Scientist: The target is a polymer-forming cytoskeletal protein, possibly just one domain of it. Its sequence is: MAMLKKEEELPRSSGEVNAVLGRGTEFEGKLTFEGEVRIAGKFTGEIFSKDRLQIDDSARIKAEISTGSLVVYGEITGNIRATQLVELKASARVKGNIETPSLVIERGVIFEGSCKMENLGKGGATVTALPKAEEKK

The starting minibinder has 65 residues: GPTIVHLEFRVRHRGKAYDLGATLVFEPGARRWVVVREEYEEDTPVARRLFRRSMRQMKRILAEQ

Co-folded model of the target and the binder:
């Protein structure tokens, strides 16, 4: 035995319940990064970068997010500010407000909130979150 | 350049709050996150143990790059 020096068992905390059932580990804090980061688990707090963030389909994020670009396959609750682009993939679920010059939403996305976009005249197509499309698959 | 993550977080244990910080770098050759900096407001054995647990949690939520 003994091999497990870390005897410190932290049996008490509430983490026991969620860590086991949620399959992933929860983290709460402020995350800043450089480069491209993908998140596949649960995170709560604040996320900041000027670069690219991807939220994988297994991820559940409850955070205020500020990035350069953002691609979402998973779930986000909170406000999102992206200076370049937000792309919501078909499996995405977003609850909160989005501020970005460019928003792309695939069919099937569940988005509850508002979107504020600056009129940048970038020539690219910009999709607002108000196409009446209903929930769908 | 390499992908770098900086963390500032607080962990509560037995009614006491521990303010911790970390820097992680993704090492492409090993395809894993490595902690390269640890910061403690108070460097105690308890704080170090909580830090290690937090880093295991963080590595699980950061996908392999």
């Amino acid at each position: 035995m003994a091999m497990l020096k870390k005897e410190e068992e932290l049996p008490r905390s509430s983490g026991e319940v969620n860590a086991v059932l949620g399959r992933g580990t929860e983290f709460e804090g402020k995350l800043t990064f450089e480069g491209e980061v993908r998140i596949a688990g649960k995170f709560t707090g604040e996320i900041f970068s000027k670069d690219r963030l991807q939220i994988d389909d297994s991820a559940r994020i409850k955070a205020e997010i500020s990035t350069g670009s953002l691609v979402v396959y998973g779930e986000i609750t909170g406000n999102i500010r992206a200076t370049q682009l937000v792309e919501l993939k078909a499996s995405a679920r977003v609850k909160g407000n989005i501020e970005t010059p460019s928003l792309v939403i695939e069919r099937g996305v569940i988005f509850e909130g508002s979107c504020k976009m600056e009129n940048l005249g970038k020539g690219g197509a910009t999709v607002t979150a108000l196409p009446k499309a209903e929930e769908k698959k | 350049g390499p992908t770098i993550v900086h963390l500032e977080f607080r962990v509560r244990h037995r009614g006491k709050a521990y303010d911790l910080g970390a820097t992680l770098v993704f090492e492409p050759g090993a395809r894993r996150w490595v902690v390269v900096r640890e910061e403690y407001e108070e460097d105690t054995p308890v704080a170090r143990r909580l830090f290690r647990r937090s880093m295991r949690q963080m590595k699980r939520i950061l996908a392999e790059q």

Where do they meet?

Colleague: Along a target strand running through K30, T32 and E34, and on a neighbouring hydrophobic patch around F27, L31 and F43. The binder's first strand pairs with that strand, while its helix covers part of the patch. All structures and binding outcomes here are computed from modelled interfaces, not measured.

Scientist: What do W33L, R49N and I61F together do to complex formation?

Colleague: It is predicted to be disfavoured. In the helix, I61 rests against target F27 and G41, with backbone hydrogen bonds to A40 and G41. F61 instead meets target A19, G22 and A40 in a shifted pose. Losing those bonds may matter, but the accompanying replacements could contribute too.

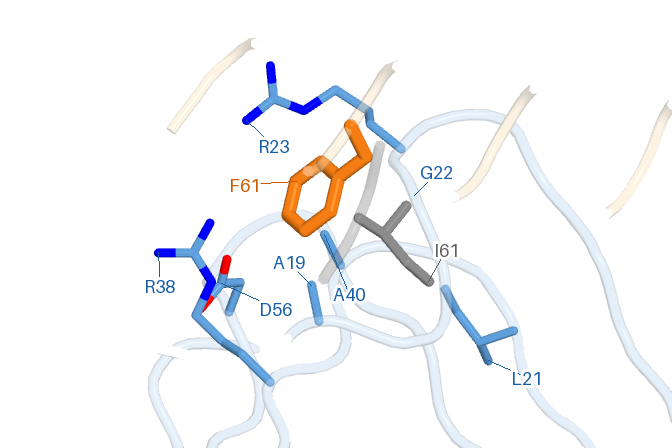
I61F, with the old side chain gray, the new one orange, and target residues including A19, G22 and A40 blue. Only one of the repeated predictions is pictured each time, with dashes for its possible hydrogen bonds; the discussion ignores those that don't recur across predictions.

Scientist: Does a candidate with E8W, Q57Y and E64D outperform the incumbent, still the starting design?

Colleague: No, it is predicted to underperform badly. Binder E8 pairs with target K30, Q57 touches target T25, and E64 hydrogen-bonds through its backbone to target R38. The candidate cannot be placed reliably, so the cause is unclear.

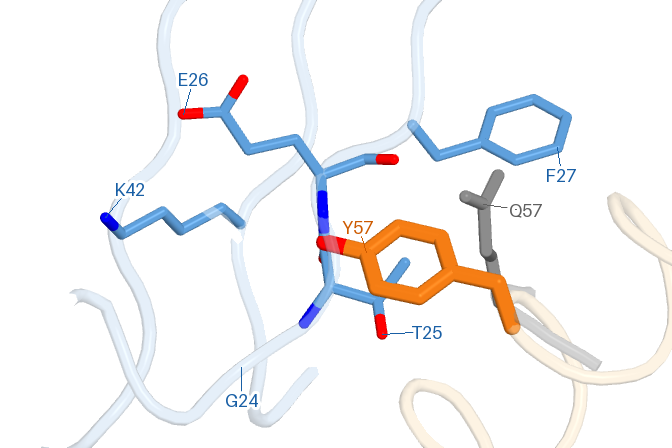
Q57Y, with target T25, E26 and F27.

Scientist: Does Q65N weaken or strengthen the association?

Colleague: Neither, in the prediction. The binder's last residue only grazes target E36, V37 and R38, and asparagine makes no lasting contact, so there seems little to lose. Q65 stays.

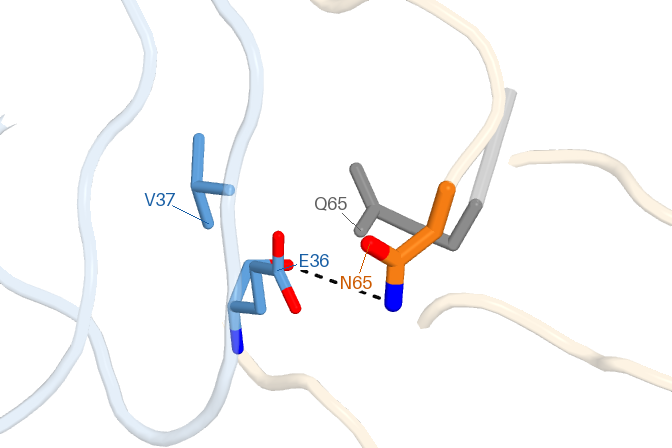
Q65N, with target E36 and V37.

Scientist: How does H6W affect complex formation?

Colleague: It is predicted to be favoured, and this candidate becomes the incumbent. This first-strand position keeps its backbone hydrogen bond with target T32, while tryptophan adds packing against T32, F33 and E34. The broad ring may help in this setting, although the pose also moves.

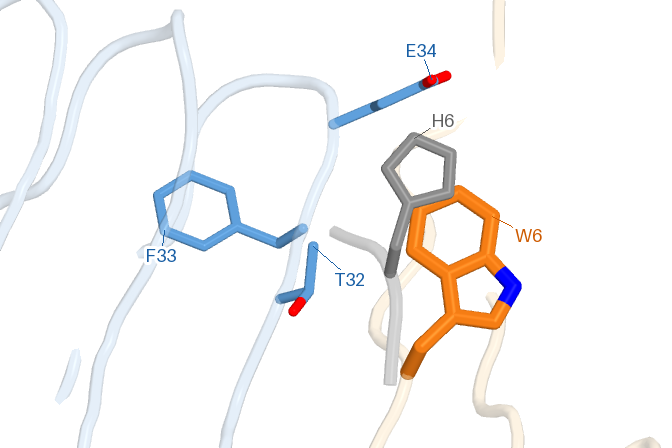
H6W, with target T32, F33 and E34.

Scientist: Does F51V outperform that incumbent?

Colleague: Yes, it is predicted to, and it is carried forward. Neither residue at this helix position steadily touches the target. The pose shifts, however, and binder M55 gains contact with target F27. Perhaps the smaller side chain lets the helix settle better against the patch.

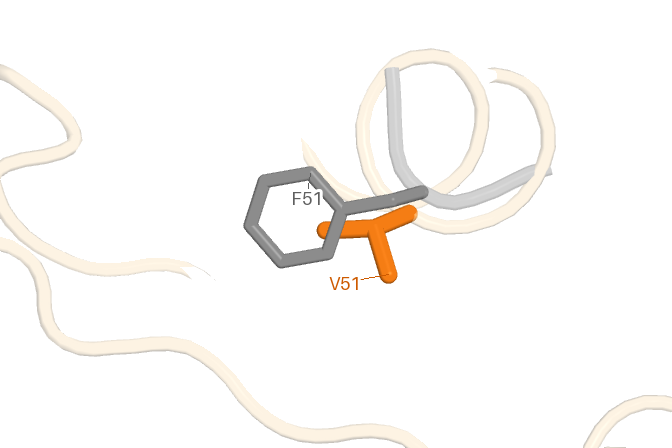
F51V, with no target residue close enough to draw.

Scientist: Does L7Q weaken or strengthen the association?

Colleague: It greatly weakens the predicted association. L7 reaches from the first strand to target F27 and L31, and with glutamine no dependable pose emerges. A polar amide is probably a poor match for those hydrophobic side chains.

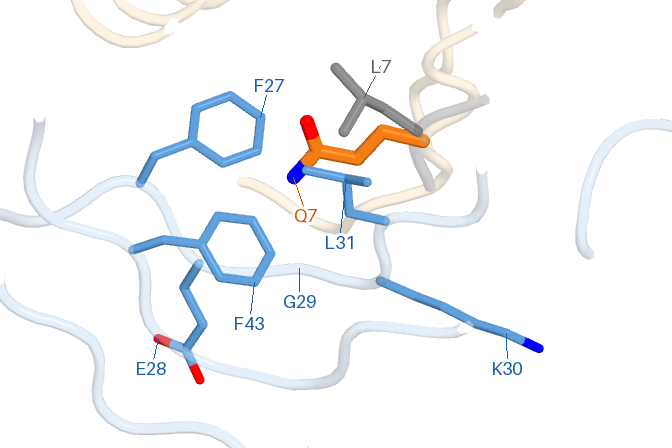
L7Q, with target F27, L31 and F43.

Scientist: What does L7V do to complex formation?

Colleague: It is predicted to leave it about unchanged, so L7 stays. The shorter valine only brushes target F27 and K30, but binder V5, Q57 and M58 gain contacts with target F33, T25 and L31, respectively. Hydrophobic character seems more important here than reach.

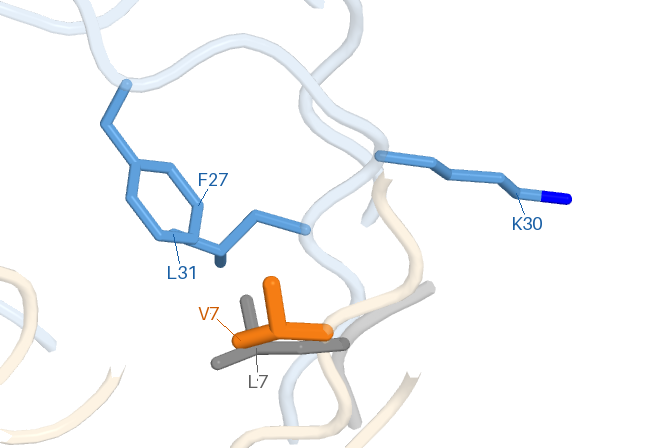
L7V, with target F27, K30 and L31.

Scientist: Does combining W6R, L50K and I61H beat the incumbent?

Colleague: No, predicted binding is far worse. W6 lies along target T32 to E34, I61 engages target F27, A40 and G41, and L50 has no steady contact. Without a trustworthy new pose, and with three simultaneous replacements, none can be singled out.

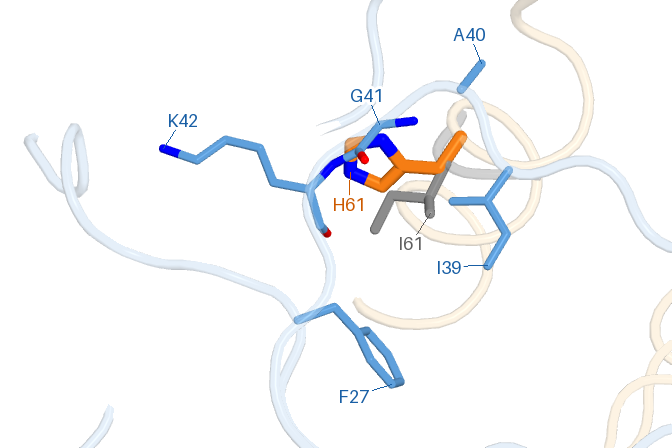
I61H, with target F27, A40 and G41.

Scientist: Does W6R alone weaken or strengthen the association?

Colleague: It is predicted to do neither, and W6 stays. Arginine loses the ring's packing but keeps the backbone bond to target T32, so that packing appears dispensable. The previous loss therefore probably involves L50K, I61H or the combination.

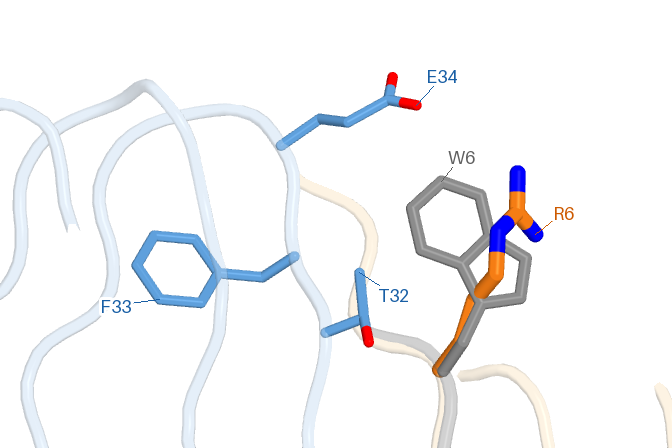
W6R, with target T32, F33 and E34.

Scientist: What is the effect of D19R on complex formation?

Colleague: Essentially none is predicted, so D19 remains. Neither residue at this second-strand position holds a target contact, which may be why reversing the charge is tolerated.

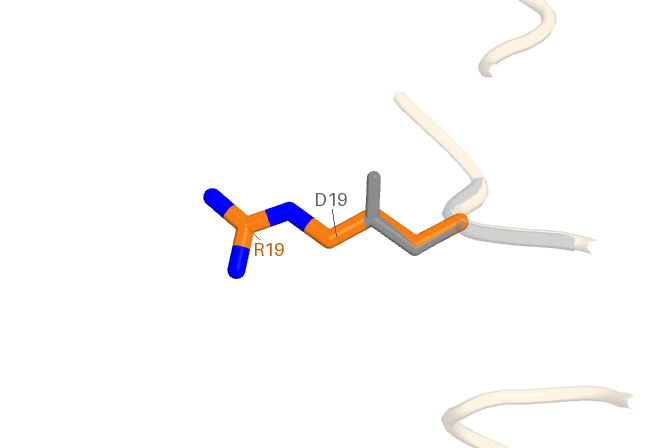
D19R, with no target residue near enough to show.

Scientist: Does a candidate with P2N, E8W and L62Y outperform the incumbent?

Colleague: No, it is predicted to fall far behind. Position 2 still grazes target E34, and position 8 still pairs with target K30. In the helix, L62 lightly touches target L31 and V37 to I39, whereas Y62 lies against A19. Binder M58 loses target F43, and I61 loses its bonds to target A40 and G41. The bulky tyrosine may displace the helix, though its effect is not isolated.

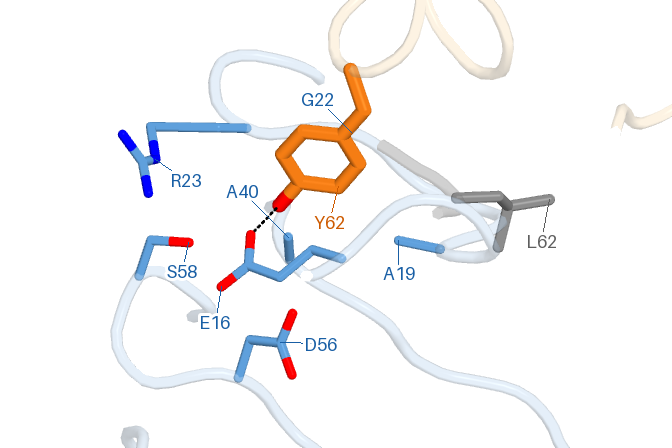
L62Y, with target A19, G22 and A40.

Scientist: Do I4T, R37K and E64A weaken or strengthen the association?

Colleague: They strengthen it in the prediction, and all three join the incumbent. T4 keeps the backbone bond with target E34, position 37 on the third strand still lacks steady contact, and A64 gives up the loop's bond to target R38. The pose shifts, but these contacts do not explain the gain.

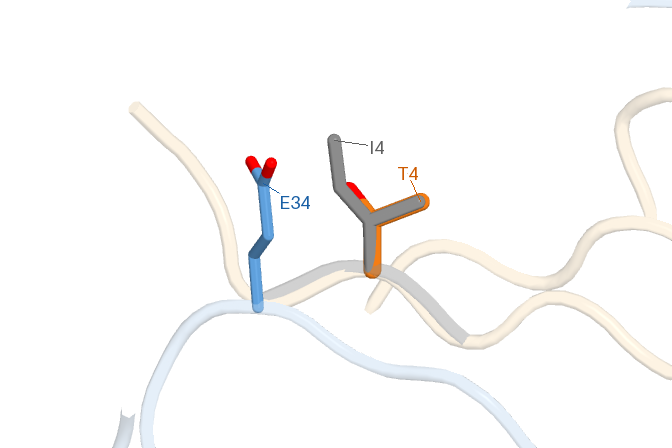
I4T, with target E34.

Scientist: How does W6P affect complex formation?

Colleague: It is predicted to be strongly disfavoured. W6 pairs with target T32, whereas the proline candidate finds no reliable placement. Proline lacks a backbone NH and constrains the chain, so it probably disrupts the pairing that histidine, tryptophan and arginine all allow.

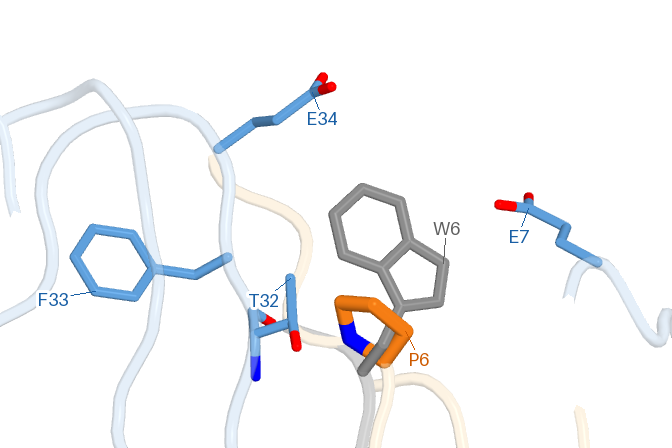
W6P, with target T32, F33 and E34.

Scientist: Does T4K outperform the incumbent?

Colleague: No, they are predicted to perform alike, and T4 stays. Lysine preserves the backbone bond with target E34, with no evident benefit from their opposite charges. Binder I61 gains target T25, and Q65 gains target V37 and R38, without a net advantage.

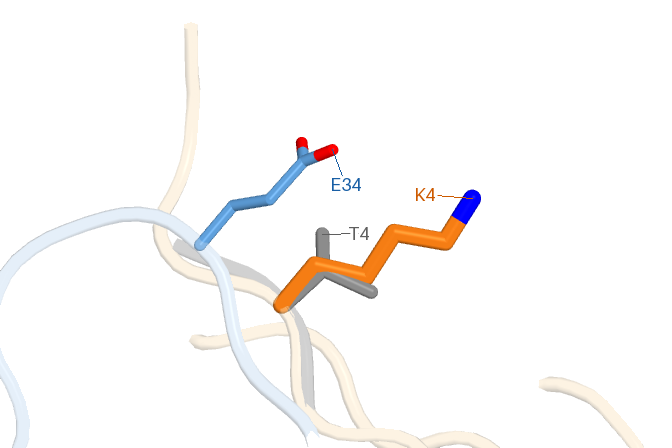
T4K, with target E34.

Scientist: Does T4Y weaken or strengthen the association?

Colleague: It is expected to weaken it. Tyrosine makes the same backbone bond with target E34 as threonine, so the contacts leave this unexplained. The pose moves, possibly to accommodate the ring.

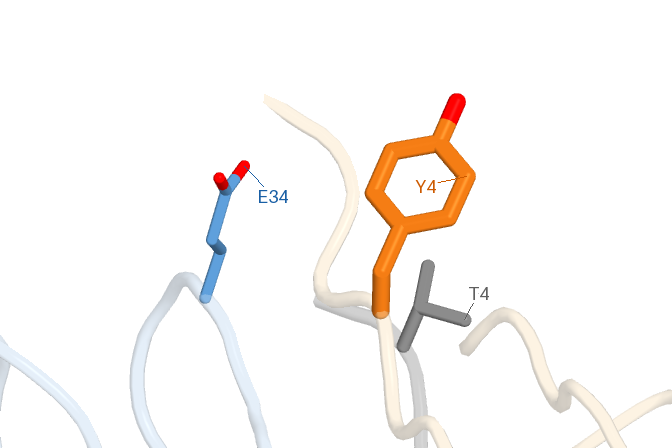
T4Y, with target E34.

Scientist: What do V5I, V36D and S54A do to complex formation?

Colleague: It is predicted to be heavily disfavoured. I5 keeps target L31 and adds F33, while helix position 54 trades a glancing contact with target F27 for packing against target M3. Position 36 has no steady target contact either way. Aspartate is a poor strand former and might unsettle the binder's third strand there, but that is conjecture.

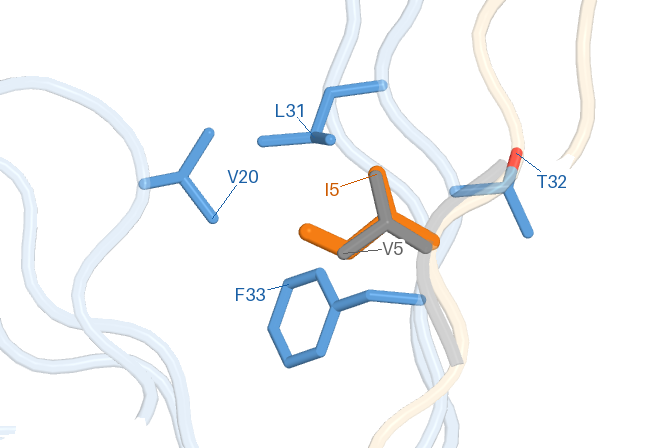
V5I, with target V20, L31 and F33.

Scientist: Does combining T4I, W6P and K37R outperform the incumbent?

Colleague: No, modelled binding is far poorer. T4 and W6 pair with target E34 and T32, while K37 makes no lasting contact, and the candidate has no credible pose. Two replacements merely restore starting residues, and W6P alone produces a large loss, making proline the likely cause.

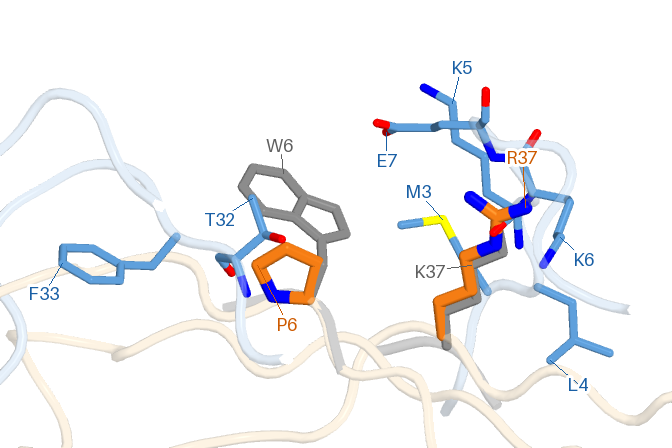
W6P and K37R, with target residues including E7, T32 and F33.

Scientist: Does W6H weaken or strengthen the association?

Colleague: Neither, according to the prediction, so W6 stays. Histidine keeps the backbone bond and packing with target T32, and exchanges packing against F33 and E34 for a hydrogen bond to E34. That bond may compensate, and tryptophan's earlier advantage apparently depends on the surrounding design.

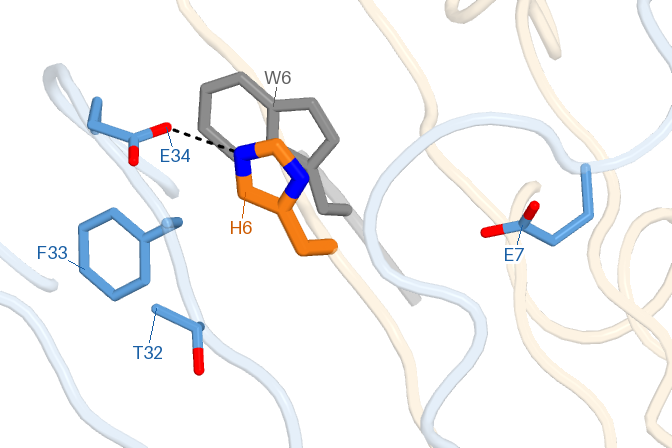
W6H, with target T32, F33 and E34.

Scientist: Which design is best overall?

Colleague: The one carrying I4T, H6W, R37K, F51V and E64A. It is predicted to bind far better than the start, with a confidently modelled interface. Its sequence is: GPTTVWLEFRVRHRGKAYDLGATLVFEPGARRWVVVKEEYEEDTPVARRLVRRSMRQMKRILAAQ

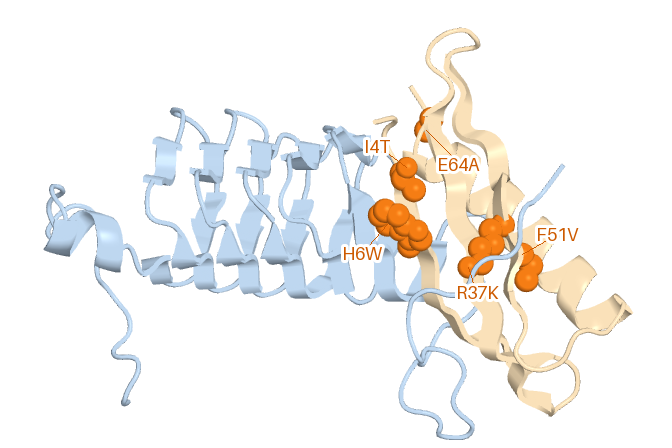
The final complex, with the target pale blue, the binder pale orange, and side chains that differ from the start as orange spheres.

Scientist: What does this target want from a binder?

Colleague: The predictions favour an unbroken strand whose positions 4, 6 and 8 pair through the backbone with target E34, T32 and K30. Position 4 accepts threonine or lysine better than tyrosine. Position 6 accepts tryptophan, histidine or arginine, but proline should be avoided. Between them, V5 meets target L31, and position 7, beside target F27, needs a hydrophobic side chain such as leucine or valine rather than glutamine.

In the helix, the favoured design puts hydrophobic M55, M58 and I61 against target F27, joined by F9 from the strand. M58 also reaches target F43, and I61 bonds through its backbone to target A40 and G41. Rings at 61 or 62 and aspartate at 36 deserve caution, though they appear only in combined replacements. Away from direct contact, the predictions prefer valine to phenylalanine at 51.